# Minibinder design against an Xre/MbcA/ParS-like protein

The target is the antitoxin Xre/MbcA/ParS-like toxin-binding domain-containing protein from Candidatus Yanofskybacteria.

Target sequence (possibly a single domain): MKNKTTYSQLGKTLGLTDEEFFLLNSAITDNYDIDIPDGEREESIGFRCLNDLMAHIKLLCETVDLLKEVFPDEKIARWFKAKNQLFGGRIPLEIAETQEGAQKLKSFANWLAGHNLCS

Starting binder: MFRLLLRILRFLRRRVEEGEEEGSEEERRLDKRIYNLIMSVIEEILEKYEDKSDEEIEEKISDFLNEVDMYMKTSGDKKEVIEFLREKLEEL

All structures and binding outcomes described here were computed rather than measured.

## Candidate 1

The binder replacements were Arg3→Lys, Leu6→Val and Met39→Ala. In the starting design, the first parent, Arg3 had formed a salt bridge with target Glu42 and a hydrogen bond to the Ile36 backbone. Leu6 had rested against target Asp33, and Met39 against Tyr7, Asn25, Thr29 and Leu53.

Together they were predicted to diminish binding sharply, and no reliable complex emerged. All three side chains became shorter, which may have left gaps in the interface.

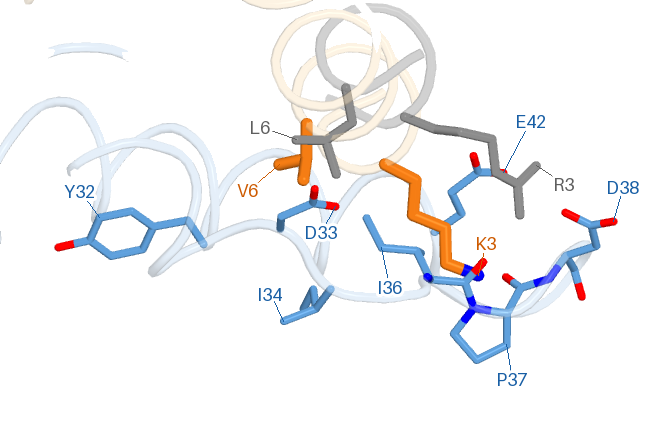
Arg3→Lys and Leu6→Val overlaid on the parent's pose near target Asp33, Ile36 and Glu42, with old side chains gray, new ones orange and target residues blue. Here and below, any dashes link polar atoms that lie close in one sampled model; the discussion ignores those that don't recur across predictions.

## Candidate 2

Next came Met1→Lys, Arg13→Val and Ile42→Arg. Met1 had grazed target Glu42, Arg13 had engaged Ser26 and paired with Asp30, and Ile42 had lain against Met54.

This candidate underperformed badly in silico, and its placement was uncertain. Putting a charged arginine against a hydrophobic methionine was one plausible cost, and removing the Asp30 salt bridge another.

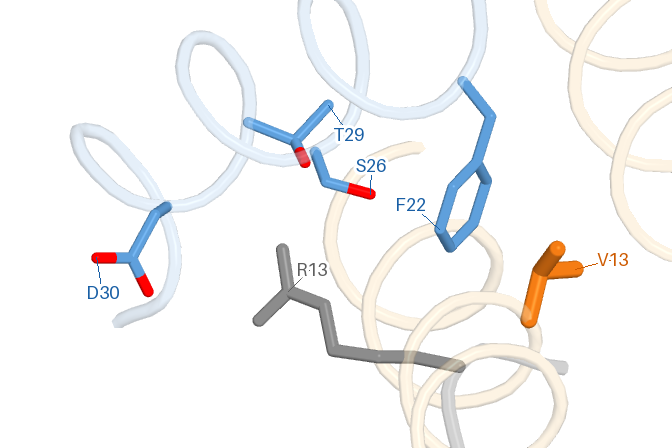
Arg13→Val overlaid on the parent's pose beside target Ser26 and Asp30.

## Candidate 3

Arg29→Asn and Tyr35→Leu altered the binder's second helix. Arg29 had paired with target Asp18, while Tyr35 had covered Phe22, Asn25 and Ser26 and hydrogen-bonded to Thr29.

The pair was predicted to diminish binding greatly. Asn29 made no lasting contact, and Leu35 retained only target Phe22 and Asn25. Leucine lacks tyrosine's reach and hydroxyl, which probably mattered on this partly polar surface, although the lost salt bridge may have contributed.

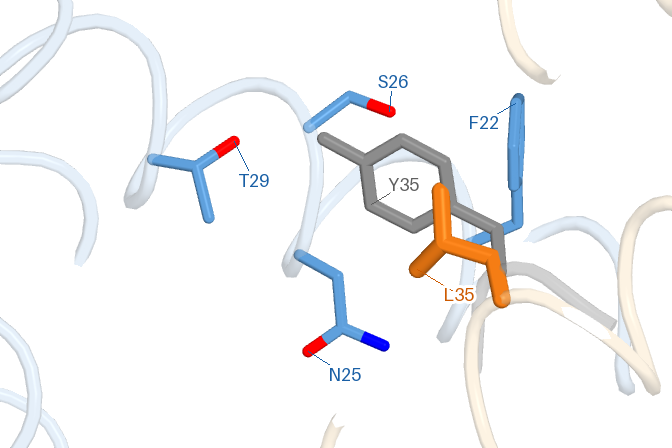
Tyr35→Leu beside target Phe22, Asn25, Ser26 and Thr29.

## Candidate 4

Arg3→Gln and Arg13→Glu replaced the arginines that had formed salt bridges with target Glu42 and Asp30, respectively.

In silico, the candidate fell far below the parent and had no dependable binding position. The first helix faced an acidic stretch of the target, so removing two positive charges and adding a negative one likely weakened the attraction.

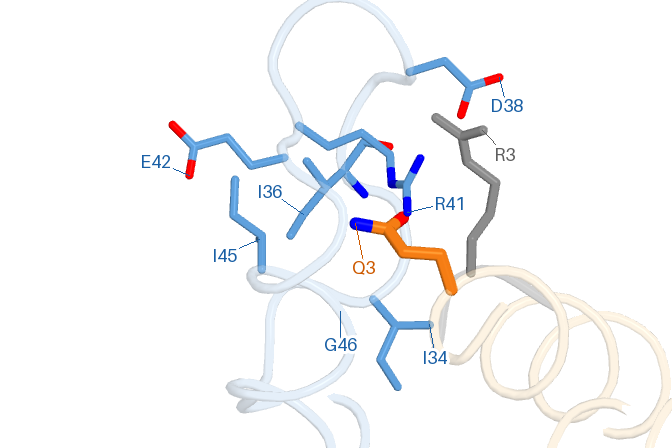
Arg3→Gln near target Ile36, Asp38 and Glu42.

## Candidate 5

This candidate combined Leu6→Glu, Val16→Ala and Asp54→Ile. The original residues had contacted target Asp33, Phe22 and Phe47, respectively.

It underperformed by a wide margin in silico. Ala16 still met target Phe22, but Ile54 only brushed Phe47. Glu6 sat close to target Asp35, and binder Arg10 lost its salt bridge with Asp33, suggesting that another carboxylate was unwelcome in this acidic loop.

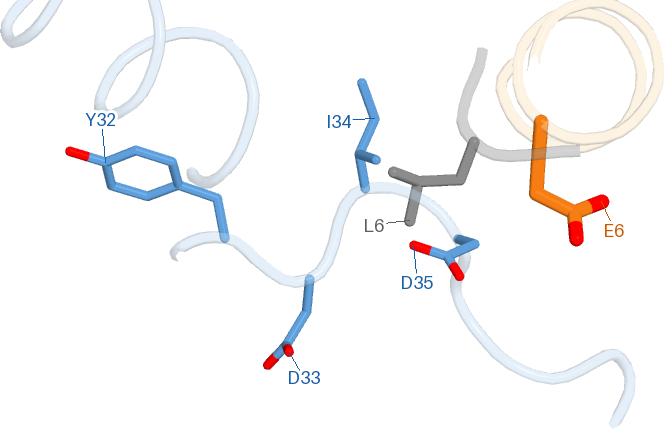
Leu6→Glu near target Asp33 and Asp35.

## Candidate 6

The replacements were Leu5→Phe, Arg29→Lys and Glu58→Ala. Leu5 had skimmed target Leu50, Arg29 had paired with Asp18, and Glu58 had lightly touched Glu43 and Phe47.

Predicted binding was essentially unchanged, and the parent was kept. Phe5 settled against target Leu50 and Leu53, Lys29 lost the salt bridge, and Ala58 stayed marginal. Extra hydrophobic contact may have offset the lost charge pair, or neither mattered much.

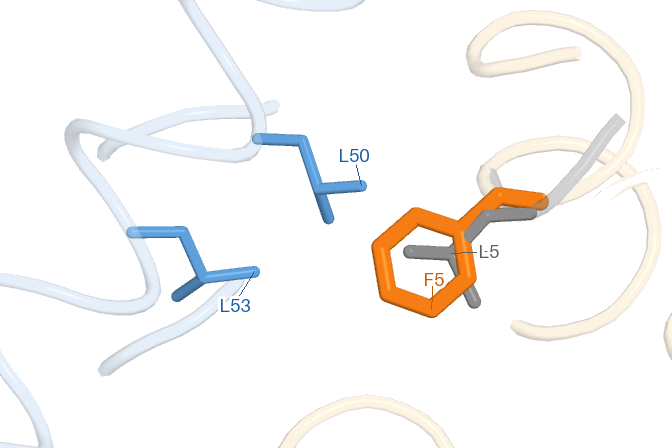
Leu5→Phe beside target Leu50 and Leu53.

## Candidate 7

Lys32→Leu was paired with Met70→Glu. Lys32 had lain along target Phe22 and formed a salt bridge with Glu19, whereas Met70 had no consistent target contact.

A steep drop in binding was predicted. Leu32 touched target Asp18, Glu19 and Phe22 without the charge pair, and binder Tyr35 slipped away from Asn25 and Ser26. Glu70 remained off the interface, so any effect it had was presumably indirect, perhaps through the binder's fold. The contacts did not clearly explain so large a loss.

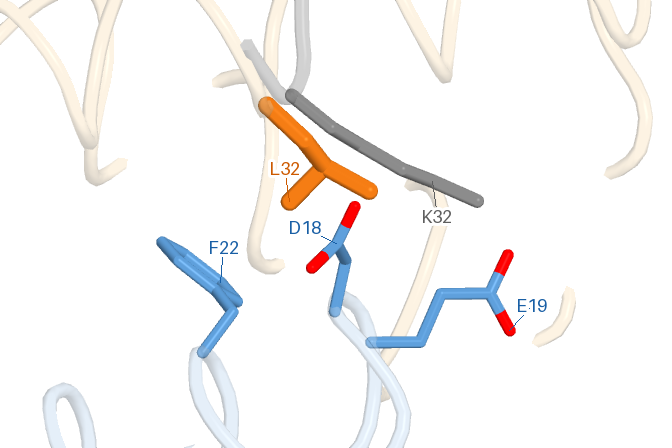
Lys32→Leu near target Asp18, Glu19 and Phe22, with the parent overlaid on the new pose.

## Candidate 8

Here the binder received Phe2→Met, Lys32→Ser and Leu89→Tyr. Phe2 had nestled against target Gly46, Cys49 and Leu50, Lys32 had engaged Glu19 and Phe22, and Leu89 had grazed Ser8.

The combination underperformed in silico. Met2 kept the old contacts and added target Ile36, Ser32 stayed near Glu19 and Phe22, and Tyr89 hydrogen-bonded to Ser8. However, binder Glu43 lost its hydrogen bond to the target Tyr7 backbone. That loss, or giving up the rigid ring at position 2, may have outweighed the additions.

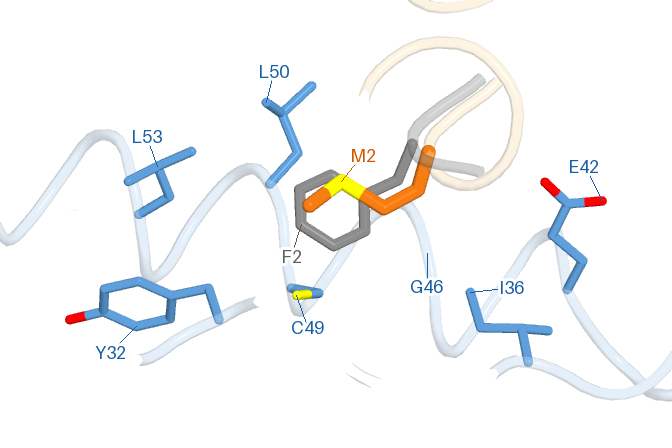
Phe2→Met among target Ile36, Gly46, Cys49 and Leu50.

## Candidate 9

Lys32→Leu, Asn36→Ser and Ile42→Leu all lay on the second helix. Lys32 had contacted target Glu19 and Phe22, and Ile42 had met Met54. Asn36 had rested on target Phe21 and Phe22, hydrogen-bonding to Asn25 and to the backbones of Asp18 and Phe22.

These replacements were predicted to diminish binding. Leu32 and Leu42 kept their neighbors, though the lysine's salt bridge was gone. Ser36 merely brushed target Tyr7, and binder Tyr35 lost its bond to Thr29. Serine was probably too short to sustain the asparagine's hydrogen bonds.

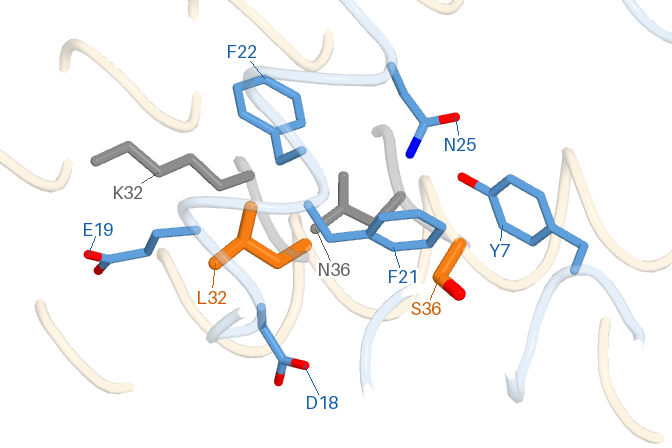
Lys32→Leu and Asn36→Ser near target Asp18, Glu19, Phe22 and Asn25.

## Candidate 10

This candidate carried Leu9→Phe, Glu47→Leu and Asp54→Ser. Leu9 had skimmed target Thr29, Glu47 had paired with Lys4, and Asp54 had leaned on Phe47.

It underperformed the parent in silico. Phe9 met target Thr29 more fully and Ser54 stayed against Phe47, but Leu47 found no lasting partner. Binder Arg13 also switched from target Asp30 to Asp33. Losing the Lys4 salt bridge was a possible cause, though it was not tested alone.

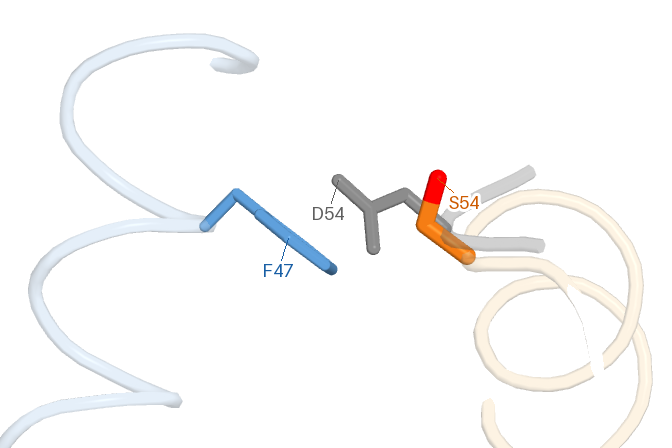
Asp54→Ser beside target Phe47.

## Candidate 11

Arg10→Asn joined Tyr35→Leu and Glu47→Leu. Arg10 and Glu47 had formed salt bridges with target Asp33 and Lys4, and Tyr35 had spanned Phe22, Asn25, Ser26 and Thr29.

The candidate was predicted to diminish binding severely, and no trustworthy arrangement was found. Removing polar anchors at three separate places likely left too little to orient the binder.

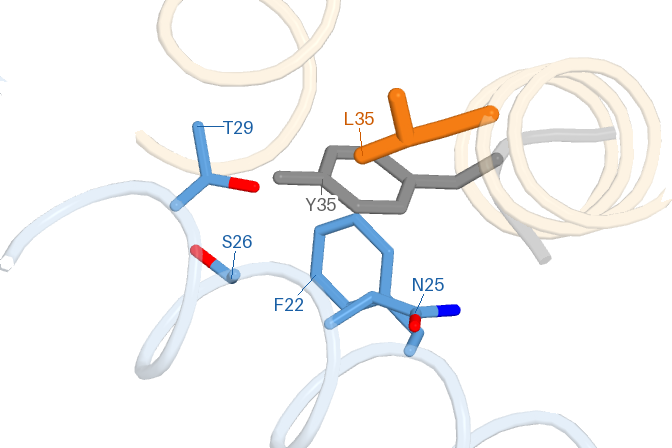
Tyr35→Leu near target Phe22, Asn25, Ser26 and Thr29.

## Candidate 12

The replacements were Arg13→His, Asn36→Leu and Glu58→Ile. Arg13 had engaged target Ser26 and Asp30, Asn36 had hydrogen-bonded to Asp18, Phe22 and Asn25, and Glu58 had grazed Glu43 and Phe47.

The result was a large underperformance in silico. His13 hydrogen-bonded to target Ser26 but lost Asp30, while Ile58 settled on Phe47. Leu36 touched target Asp18 and Phe21 without hydrogen bonding. Leucine resembles asparagine in size, so with candidate 9 this suggested that the site needed both reach and polarity.

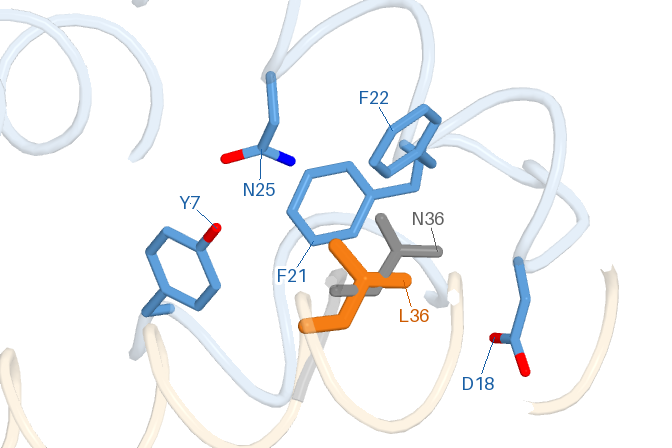
Asn36→Leu among target Asp18, Phe21, Phe22 and Asn25.

## Candidate 13

Phe2→Tyr and Asp54→Tyr were tried together. Phe2 had sat against target Gly46, Cys49 and Leu50, and Asp54 against Phe47.

The pair was predicted to boost binding, and this candidate became the parent. Tyr2 kept the old contacts, added target Ile36 and hydrogen-bonded to the Tyr32 backbone. Tyr54 lay against target Phe47 and bonded to the Glu43 backbone. Each tyrosine apparently offered a ring for the hydrophobic surface and a hydroxyl for a nearby backbone, though their separate contributions were unknown.

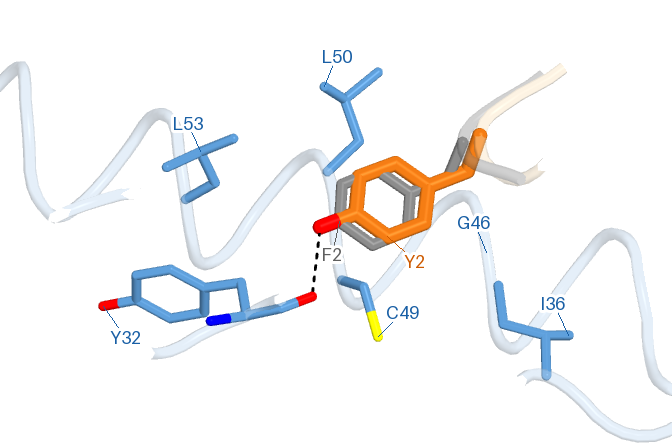
Phe2→Tyr among target Tyr32, Ile36, Gly46, Cys49 and Leu50.

## Candidate 14

The new parent received Arg10→Met, Arg13→Gln and Leu89→Glu. Arg10 had paired with target Asp33 and Asp35, Arg13 had paired with Asp30, and Leu89 had lightly touched Ser8.

Predicted binding diminished drastically. Met10 rested on target Asp33, Gln13 contacted Phe22 and hydrogen-bonded to Ser26, and Glu89 bonded to Ser8. These contacts apparently could not substitute for salt bridges to the aspartate cluster.

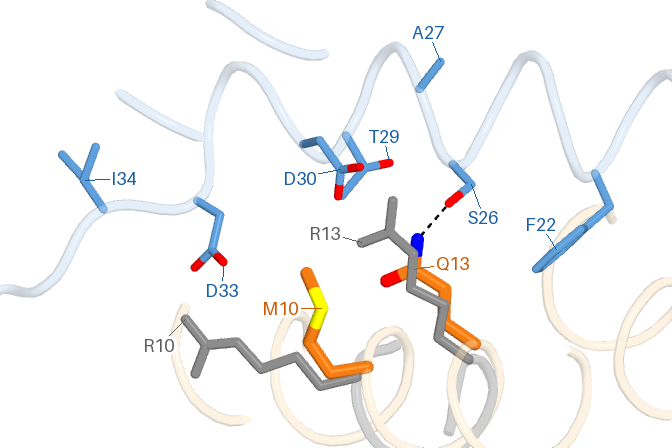
Arg13→Gln and Arg10→Met near target Phe22, Ser26, Asp30 and Asp33.

## Candidate 15

This candidate combined Lys32→Met, Leu46→Phe and Glu58→Ile. Lys32 had touched target Phe22 and paired with Glu19, Leu46 had contacted Leu50 and Met54, and Glu58 had sat near the like-charged Glu43.

It outperformed the parent in silico and took its place. Phe46 reached target Phe47 and Asn51 as well as Leu50 and Met54, while Ile58 lay against Glu43 and Phe47. Met32 kept its neighbors, and binder Arg28 took up the Glu19 salt bridge. Fuller hydrophobic coverage and relief of charge repulsion were plausible reasons. Ile58 had also appeared in candidate 12, so it did not guarantee a gain.

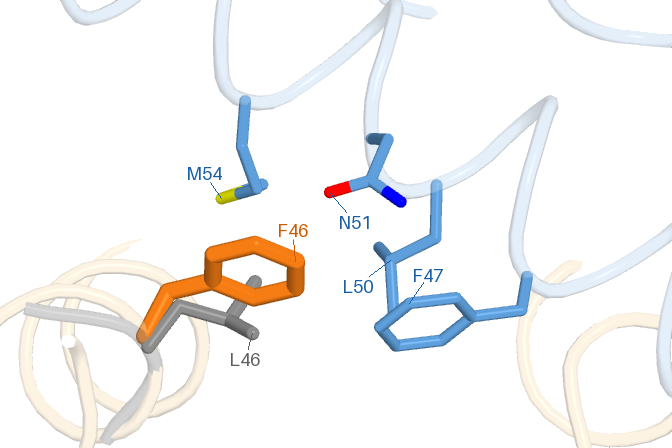
Leu46→Phe against target Phe47, Leu50, Asn51 and Met54.

## Candidate 16

Leu9→Val and Arg13→Tyr altered the first helix. In this parent, Leu9 had rested on target Thr29, and Arg13 had paired with Asp30 and Asp33.

The candidate roughly matched the parent in silico and was not adopted. Val9 only skimmed target Thr29, while Tyr13 lay across Phe22 and Ser26. Ring contact may have compensated for the lost salt bridges, with binder Arg10 still present to face the aspartates.

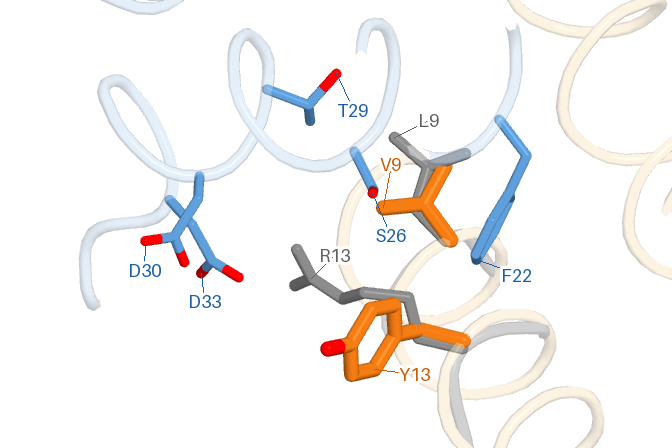
Arg13→Tyr and Leu9→Val near target Phe22, Ser26, Thr29, Asp30 and Asp33.

## Candidate 17

Arg13→Leu accompanied Phe46→Tyr. Arg13 had paired with target Asp30 and Asp33, and Phe46 had covered Phe47, Leu50, Asn51 and Met54.

Little change in binding was predicted, so the parent stayed. Leu13 turned to target Phe22, and Tyr46 exchanged the Phe47 contact for a hydrogen bond to Asn51. Arg13 again seemed dispensable in this parent, so the earlier losses could not be pinned on it alone.

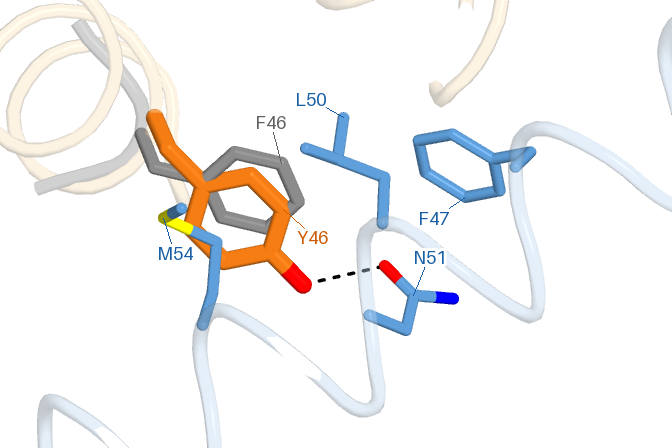
Phe46→Tyr beside target Phe47, Leu50, Asn51 and Met54.

## The best design and what the predictions favored

Candidate 15 was the best overall, with a confidently modelled interface. It carried Phe2→Tyr, Lys32→Met, Leu46→Phe, Asp54→Tyr and Glu58→Ile.

Final sequence: MYRLLLRILRFLRRRVEEGEEEGSEEERRLDMRIYNLIMSVIEEIFEKYEDKSYEEIIEKISDFLNEVDMYMKTSGDKKEVIEFLREKLEEL

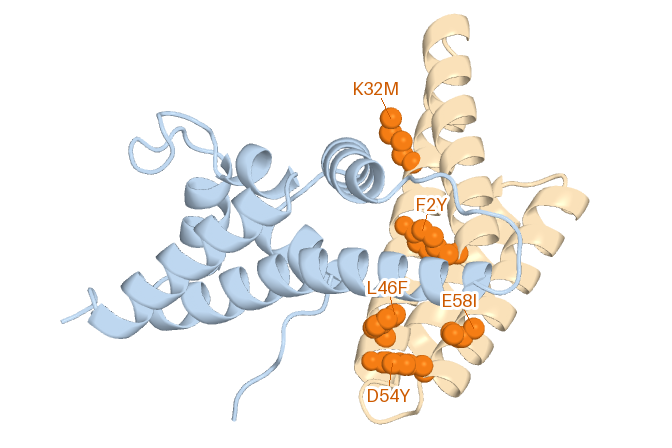
The final complex, with the target pale blue, the binder pale orange and side chains differing from the start shown as orange spheres.

Because replacements always came in groups, each positional lesson was an inference. The predictions favored large side chains on the target's hydrophobic face around Phe47, Leu50 and Met54: tyrosine at binder positions 2 and 54, an aromatic ring at 46, and nonpolar residues at 42 and 58.

Along the acidic stretch from target Asp30 to Glu42, they favored keeping binder Arg3 and Arg10, while position 13 tolerated tyrosine or leucine in the improved parent. At the center, they favored Tyr35 and Asn36 for hydrogen bonding, with Met39 reaching target Tyr7 and Leu53. Methionine was accepted at binder position 32, where Arg28 could serve target Glu19.

The predictions argued against adding acidic residues opposite the target's aspartates, removing Arg10 and Arg13 together, and exchanging binder Tyr35, Asn36 or Glu47 for side chains unable to make their polar contacts.